# A nanobody against the strand face of SpoVG

The target is the septation protein SpoVG from Eubacteriales; the chain shown may be one domain of it. The binder is a nanobody, a single antibody domain that reaches its target mainly through three loops.

Target sequence: MEITDIKLRKLFNEGPLEAIYSITFDNELALHDVKLVKKEEGYIVVMPNRRLSNGLFKDIVHPINSVFRDKISSQIVNFHKNSLSNSEITLK

Starting nanobody: QVQLVESGGGPVEAGGSLRLSCAASGRTVSKYNLAWFRQAPGKEREFLSVLWASDGTASIADSVKGRFTMSRDPAKITVYLQMNGLKPEDTAVYYCAAMYAFGGVNAAYERLYDDWGQGTQVTVSS

Residues are numbered sequentially along each chain. The target's site is a patch of strands with neighboring loops. It mixes greasy residues (Val37, Ile44, Val46, Leu56, Phe57) with charged ones (Lys35, Lys39, Arg51, Asp59), and Pro16, Leu17 and Asn54 lie in loops at its edge. In the starting design, the nanobody's second loop covers Leu56 and Phe57, while its long third loop runs across the strands. Every structure and every binding effect here is a computed estimate, and only experiments could confirm it.

The starting design is the first running best. Each round mutates the running best, and the result replaces it only if it is predicted to bind better.

## The third loop across the strands

Arginine 111 to valine: the binder's Arg111, in the third loop, lies against the target's Ile44. What happens when the long charged side chain becomes a short greasy one?

The mutant scores below the running best, which stays. Val111 still touches Ile44, its backbone gains a hydrogen bond to the target's Lys39, and the binder's Lys31 forms a salt bridge with the target's Glu14. These contacts look like gains, so they don't explain the lower score.

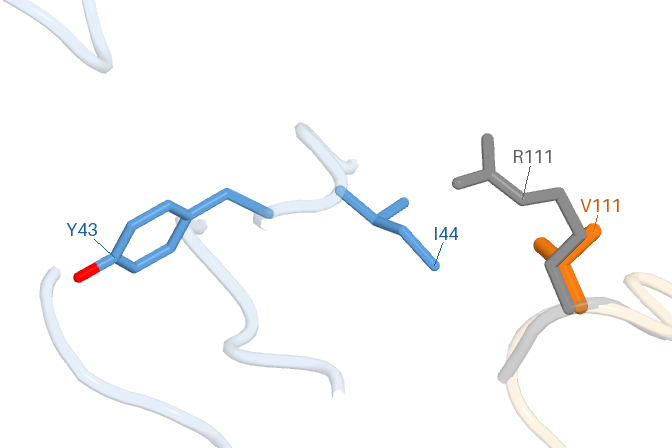
The mutation arginine 111 to valine near the target's Tyr43 and Ile44, with the old side chain gray, the new one orange and target residues blue. Throughout, dashed lines are the polar contacts of just the one model drawn; the discussion ignores those that don't recur across predictions.

The next round pairs two mutations, glycine 104 to glutamine and arginine 111 to valine. Gly104 has no side chain, and its backbone hydrogen-bonds to the target's Asn49; Arg111 again lies on Ile44. Can the loop take both?

The pair is strongly disfavored by the calculation, and the binder no longer settles in a reliable position. Valine 111 alone costs much less, so the extra loss probably comes with glutamine, by itself or in combination. Its bulk may not fit where glycine sat.

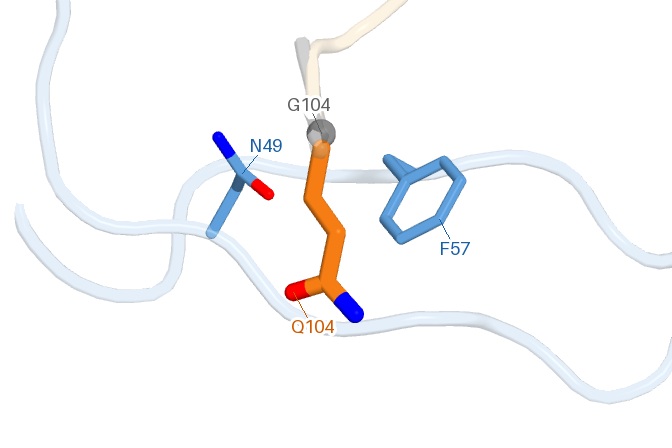
The mutation glycine 104 to glutamine near the target's Asn49 and Phe57.

Now asparagine 106 to alanine. The binder's Asn106 comes near the target's Phe57 and Asp59 but makes no firm contact with either. Does trimming it matter?

It does: the mutant is a far poorer predicted binder, with no dependable placement on the target. Such light contacts don't account for so large a drop. Perhaps the polar side chain helps the loop keep its shape.

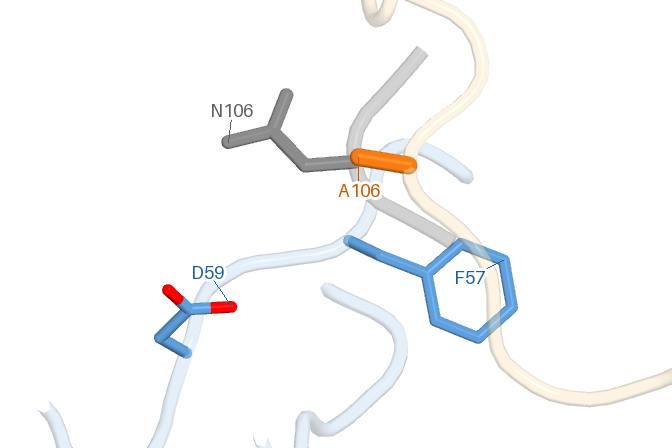
The mutation asparagine 106 to alanine near the target's Phe57 and Asp59.

## Two aromatic anchors, Trp52 and Phe102

Tryptophan 52 to phenylalanine: Trp52, in the binder's second loop, lies against the target's Phe57. Is another aromatic ring enough?

Not in this model. The mutant falls far below the running best, and its binding position becomes uncertain. Phenylalanine is aromatic but smaller, so it probably covers less of the greasy surface.

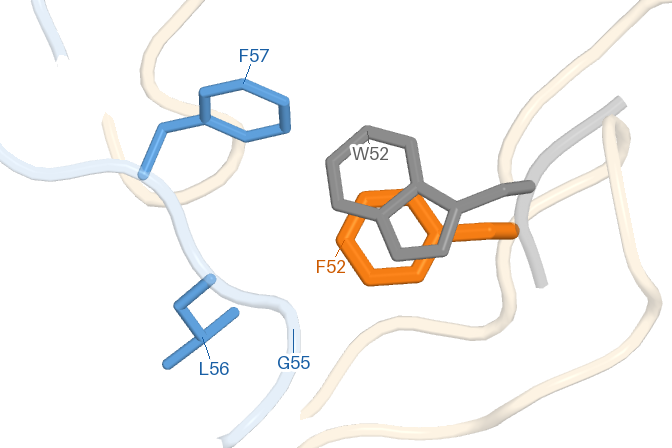
The mutation tryptophan 52 to phenylalanine near the target's Gly55, Leu56 and Phe57.

Phenylalanine 102 to tyrosine adds a single hydroxyl group. The binder's Phe102, in the third loop, nestles among the target's Leu17, Lys35 and Val37. Can that spot accept a touch of polarity?

The calculation says no, by a wide margin, and gives no trustworthy arrangement of the complex. The likely cost is a polar group placed in largely greasy surroundings.

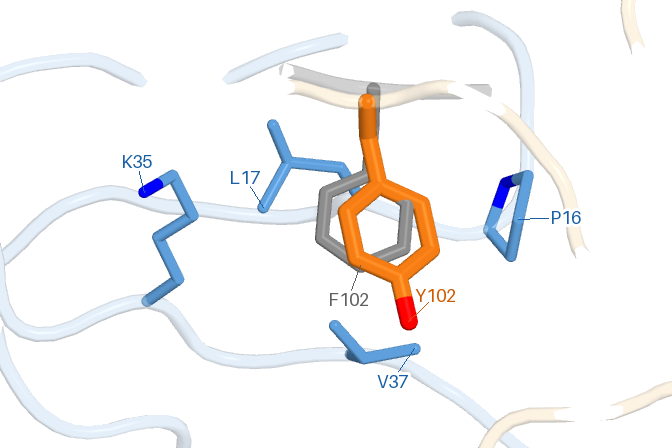
The mutation phenylalanine 102 to tyrosine near the target's Pro16, Leu17, Lys35 and Val37.

Back at the second loop, tryptophan 52 to leucine keeps the greasy character but drops the aromatic ring. Trp52 still rests on Phe57 in the running best. Is greasiness alone sufficient?

Leucine heavily underperforms in silico, and the predicted docking is lost. Like phenylalanine, it is smaller than tryptophan, so lost size is a plausible reason for both failures.

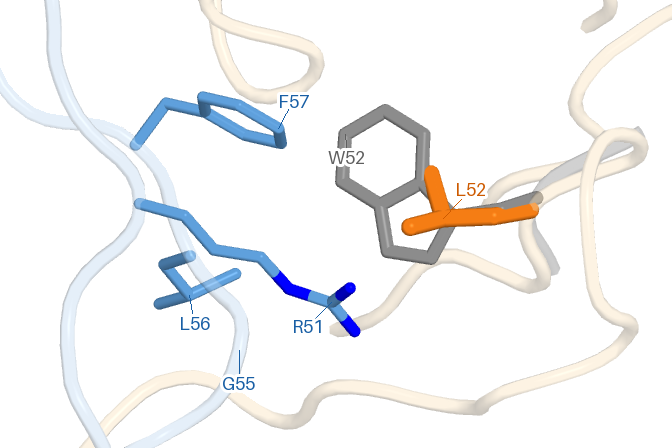
The mutation tryptophan 52 to leucine near the target's Arg51, Gly55, Leu56 and Phe57.

## Gly104 and its neighbors

Glycine 104 to valine tests a compact, greasy side chain at the position whose backbone bonds to the target's Asn49. Does it do better than a long polar one?

The mutant is expected to be a much weaker binder, and the model can't place it with confidence. Even a modest side chain seems too bulky here, though valine may also stiffen a backbone that glycine leaves free.

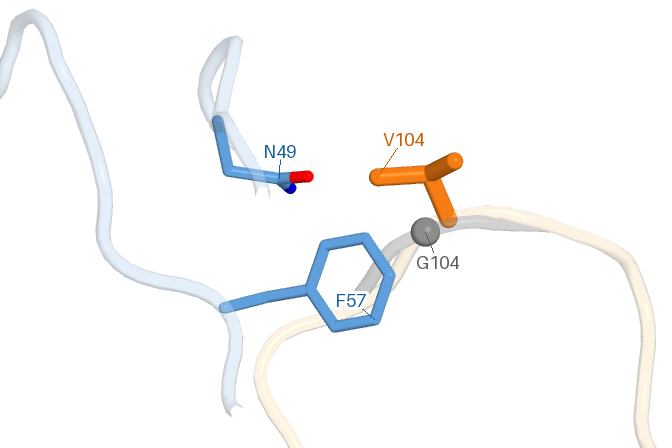
The mutation glycine 104 to valine near the target's Asn49 and Phe57.

Another paired round follows: serine 59 to tyrosine and arginine 111 to aspartate. Ser59, in the second loop, uses its side chain to hydrogen-bond to the backbone of the target's Asn54 and Gly55, and also touches Gly55 and Leu56. Arg111 lies on Ile44. Do a large ring and a reversed charge fit?

Together they score far below the running best, and no clear binding position remains. Tyrosine may be too large for the space serine fills, but the round can't divide the blame between the two mutations.

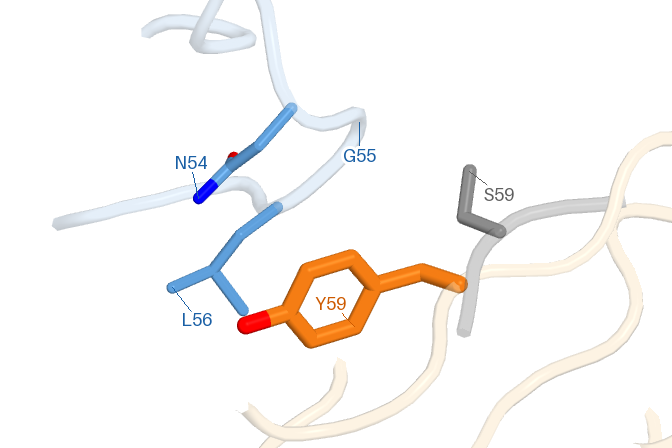
The mutation serine 59 to tyrosine near the target's Asn54, Gly55 and Leu56.

Next come valine 105 to asparagine and tyrosine 109 to asparagine, both in the third loop. Val105 sits loosely near the target's Val46, Asn49 and Phe57, while Tyr109 hydrogen-bonds to Asp59 and lies against it. Can two small polar residues take over?

The pair is disfavored by a large margin, with the complex left unresolved. A polar residue near Val46 and Phe57 is a likely handicap, but neither mutation can be blamed separately.

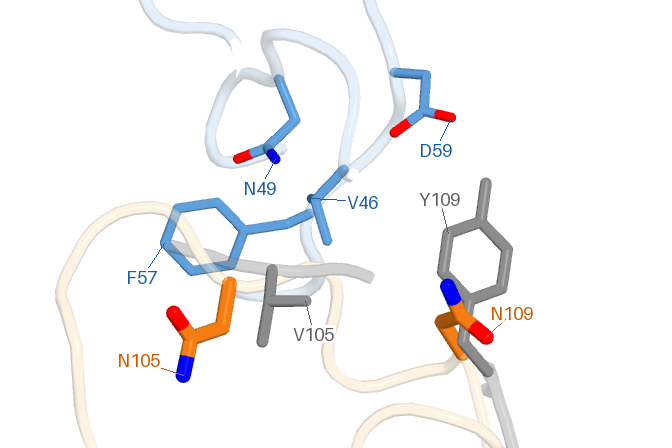
The mutations valine 105 to asparagine and tyrosine 109 to asparagine near the target's Val46, Asn49, Phe57 and Asp59.

Glycine 104 to isoleucine returns to the backbone contact with Asn49, now with a larger greasy branch. Does more greasy surface help?

The mutant is a far poorer predicted binder and loses its well-defined pose. Glutamine, valine and isoleucine share one feature that glycine lacks, a sizable side chain, and that is the simplest reading of all three results.

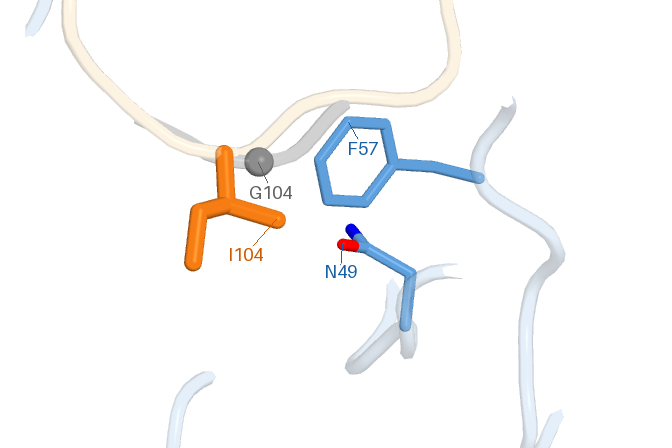
The mutation glycine 104 to isoleucine near the target's Asn49 and Phe57.

## The ends of the third loop

Tyrosine 100 to leucine: the binder's Tyr100, early in the third loop, touches the target's Gly15 and Pro16. What does a smaller, fully greasy side chain do there?

The mutant outperforms the running best in silico and takes its place. Leu100 keeps Pro16 but gives up Gly15. Phe102 now reaches Pro16 too, and the backbone of Gly104 gains a hydrogen bond to Lys35, while Arg111 loses Ile44. A compact greasy residue probably suits the proline and leaves room for Phe102.

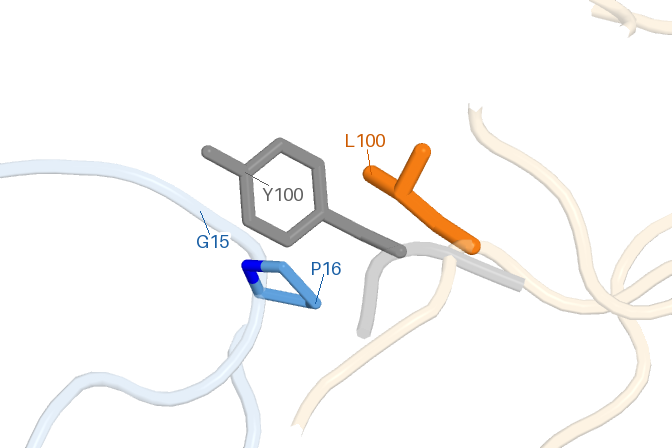
The mutation tyrosine 100 to leucine near the target's Gly15 and Pro16.

Tyrosine 113 to serine, now made on the Leu100 design, changes the other end of the loop. Tyr113 only comes near the target's Lys39. Is it dispensable?

Apparently not: serine scores far below the running best, and the predicted complex loses its definition. The slight contact with Lys39 doesn't explain this. The large ring may instead support the loop from within the binder.

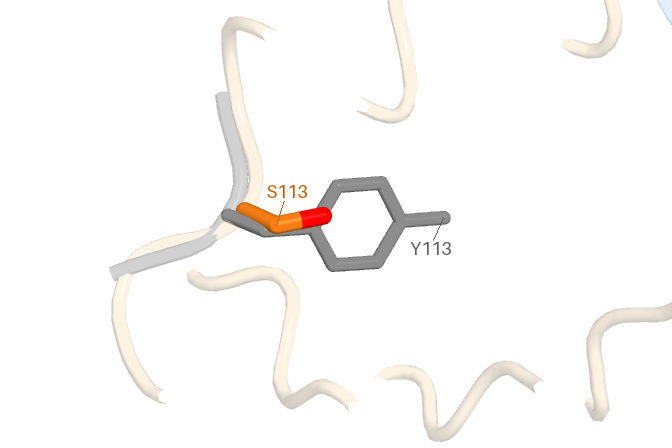
The mutation tyrosine 113 to serine, with the variant laid onto the earlier design's pose and no target residue close enough to be drawn.

Valine 105 to aspartate puts a negative charge where Val105 comes near the target's Asn49 and Phe57. Can the site accept it?

The mutant is a poorer predicted binder, though its pose holds. Asp105 stays only loosely near Phe57. Elsewhere, the binder's Asp62 loses its hydrogen bond to Asn54, and Gly104 loses the one to Lys35. A charge beside a greasy ring is a likely disadvantage.

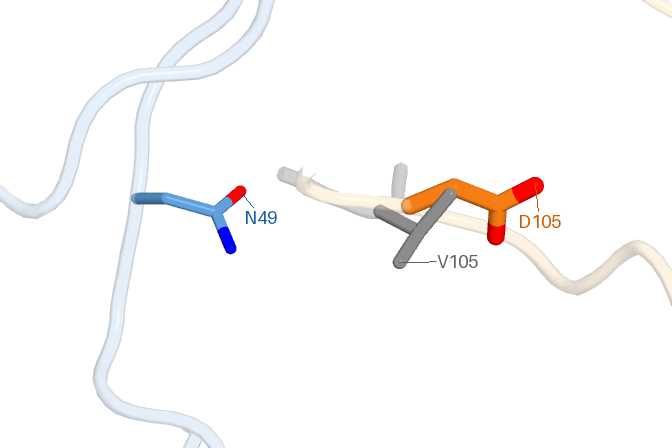
The mutation valine 105 to aspartate near the target's Asn49.

Tyrosine 113 to histidine keeps a ring, but a smaller and more polar one. The old residue still has only its loose approach to Lys39. Is any ring enough?

Histidine is strongly disfavored by the calculation, again without a settled pose. As with serine, the contacts give no direct reason, but both replacements lose tyrosine's size.

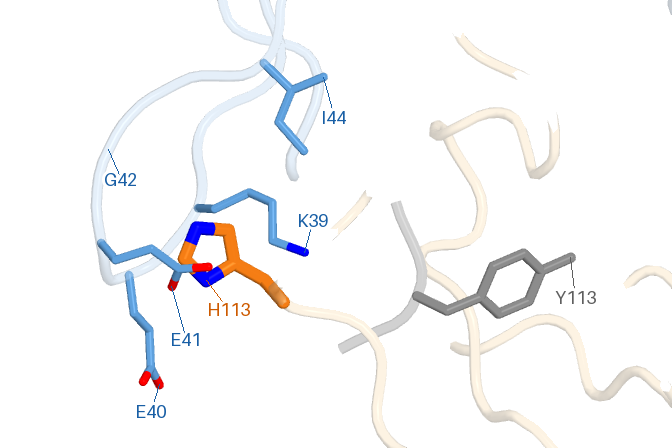
The mutation tyrosine 113 to histidine near the target's Lys39, Glu40, Glu41, Gly42 and Ile44, with the variant laid onto the earlier design's pose.

## The first loop, Asn106 and the pair at 59 and 109

Asparagine 33 to aspartate changes a first-loop residue of the binder that has no lasting contact with the target. Can it matter at all?

The mutant scores above the running best and replaces it. Asp33 still doesn't touch the target. Ser59 gains a hydrogen bond to the backbone of Gly55, while Gly104 loses Lys35 and Leu112 loses its contact with Val37. This mixed exchange doesn't explain the gain; the added negative charge may suit a site rich in lysine and arginine.

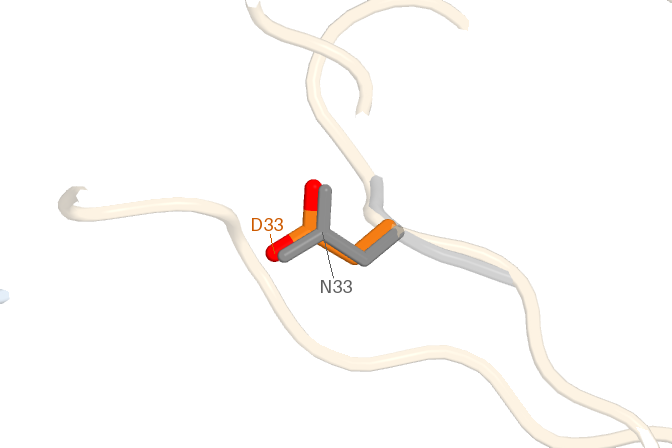
The mutation asparagine 33 to aspartate, with no target residue close enough to be drawn.

Asparagine 106 to methionine is tried on the design that now carries Leu100 and Asp33. Asn106 hovers near the target's Asn49, Phe57, Lys58 and Asp59. Would a long greasy side chain exploit Phe57?

It is expected to be a much weaker binder, and the modelled binding position is no longer reliable. Alanine and methionine differ in size but both lack asparagine's polar group, which may be what the loop needs.

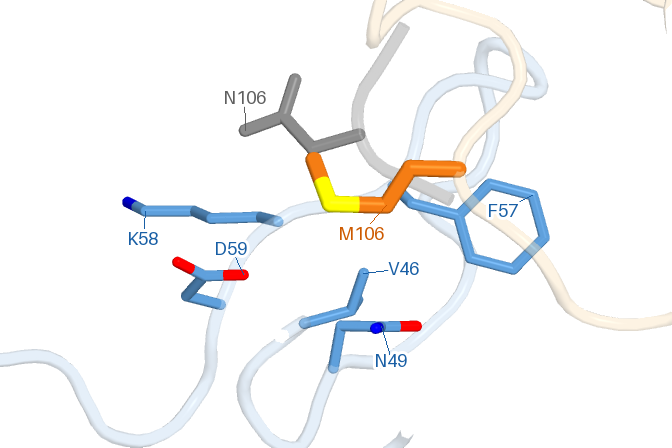
The mutation asparagine 106 to methionine near the target's Val46, Asn49, Phe57, Lys58 and Asp59.

Serine 59 to glycine comes together with tyrosine 109 to arginine. Ser59 hydrogen-bonds to the backbone of Gly55 and touches Gly55 and Leu56; Tyr109 hydrogen-bonds to Asp59 and lies against it. Is it worth giving up both sets of contacts?

The calculation favors the pair, which becomes the running best. Gly59 keeps only a loose approach to the target, but Arg109's side chain hydrogen-bonds to the backbone of Val45. In the second loop, Trp52 gains a hydrogen bond to the backbone of Gly55, Asp55 a salt bridge with Arg51, and Thr57 a hydrogen bond to Arg51. Phe102 loses Leu17. The new polar contacts probably outweigh the losses, but the two mutations can't be credited separately.

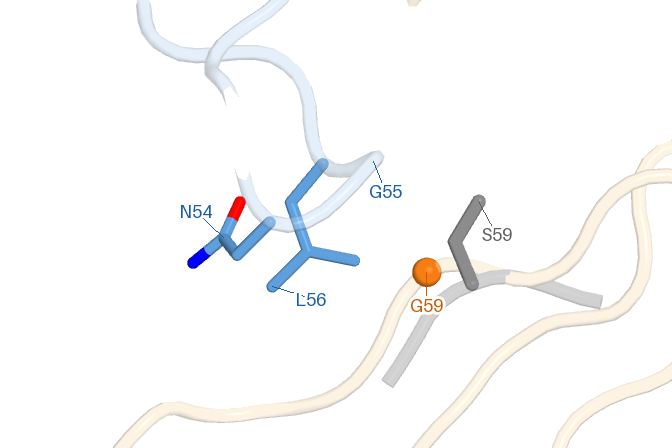
The mutation serine 59 to glycine near the target's Asn54, Gly55 and Leu56.

## The design that results

The overall best carries leucine 100, aspartate 33, glycine 59 and arginine 109, and is predicted to bind far better than the starting design.

Final nanobody: QVQLVESGGGPVEAGGSLRLSCAASGRTVSKYDLAWFRQAPGKEREFLSVLWASDGTAGIADSVKGRFTMSRDPAKITVYLQMNGLKPEDTAVYYCAAMLAFGGVNAARERLYDDWGQGTQVTVSS

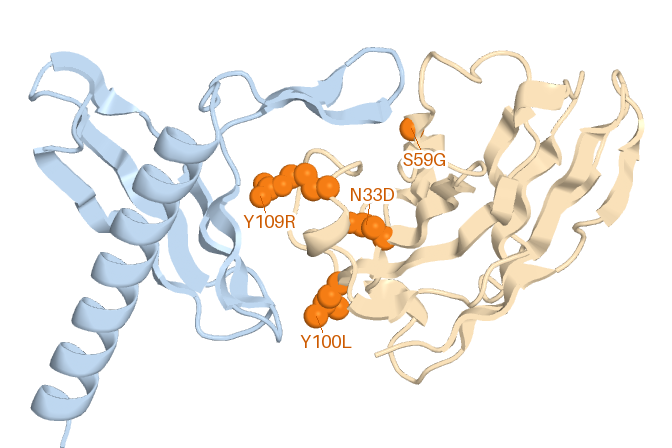
The whole final complex, with the target pale blue, the binder pale orange and the side chains that differ from the start shown as orange spheres.

## What this target wants from a binder

The predictions favor a large aromatic residue, tryptophan, at binder position 52 over the target's Phe57; neither phenylalanine nor leucine replaces it. They favor a purely greasy ring at 102, where even tyrosine's hydroxyl is costly, and a compact greasy residue at 100 against Pro16.

Position 104 favors glycine, and every larger side chain tried there does badly, although glutamine was tested only alongside another mutation. Position 105 favors valine: aspartate lowers the score, and asparagine fails as part of a pair. Asn106 and Tyr113 are best left alone, even though they hardly meet the target.

Charge helps where it has a partner. In the final model, the binder's Asp55 pairs with Arg51 and its Asp114 with Lys39. Arginine at 109 and glycine at 59 are favored together, with their separate shares unknown. At 111, arginine is preferred to valine, and aspartate is untested on its own. Aspartate at 33 helps for reasons the contacts don't show.

What to avoid, then, is bulk at 104, polarity or charge among the greasy contacts at 102 and 105, and the assumption that a residue with few target contacts is free to change.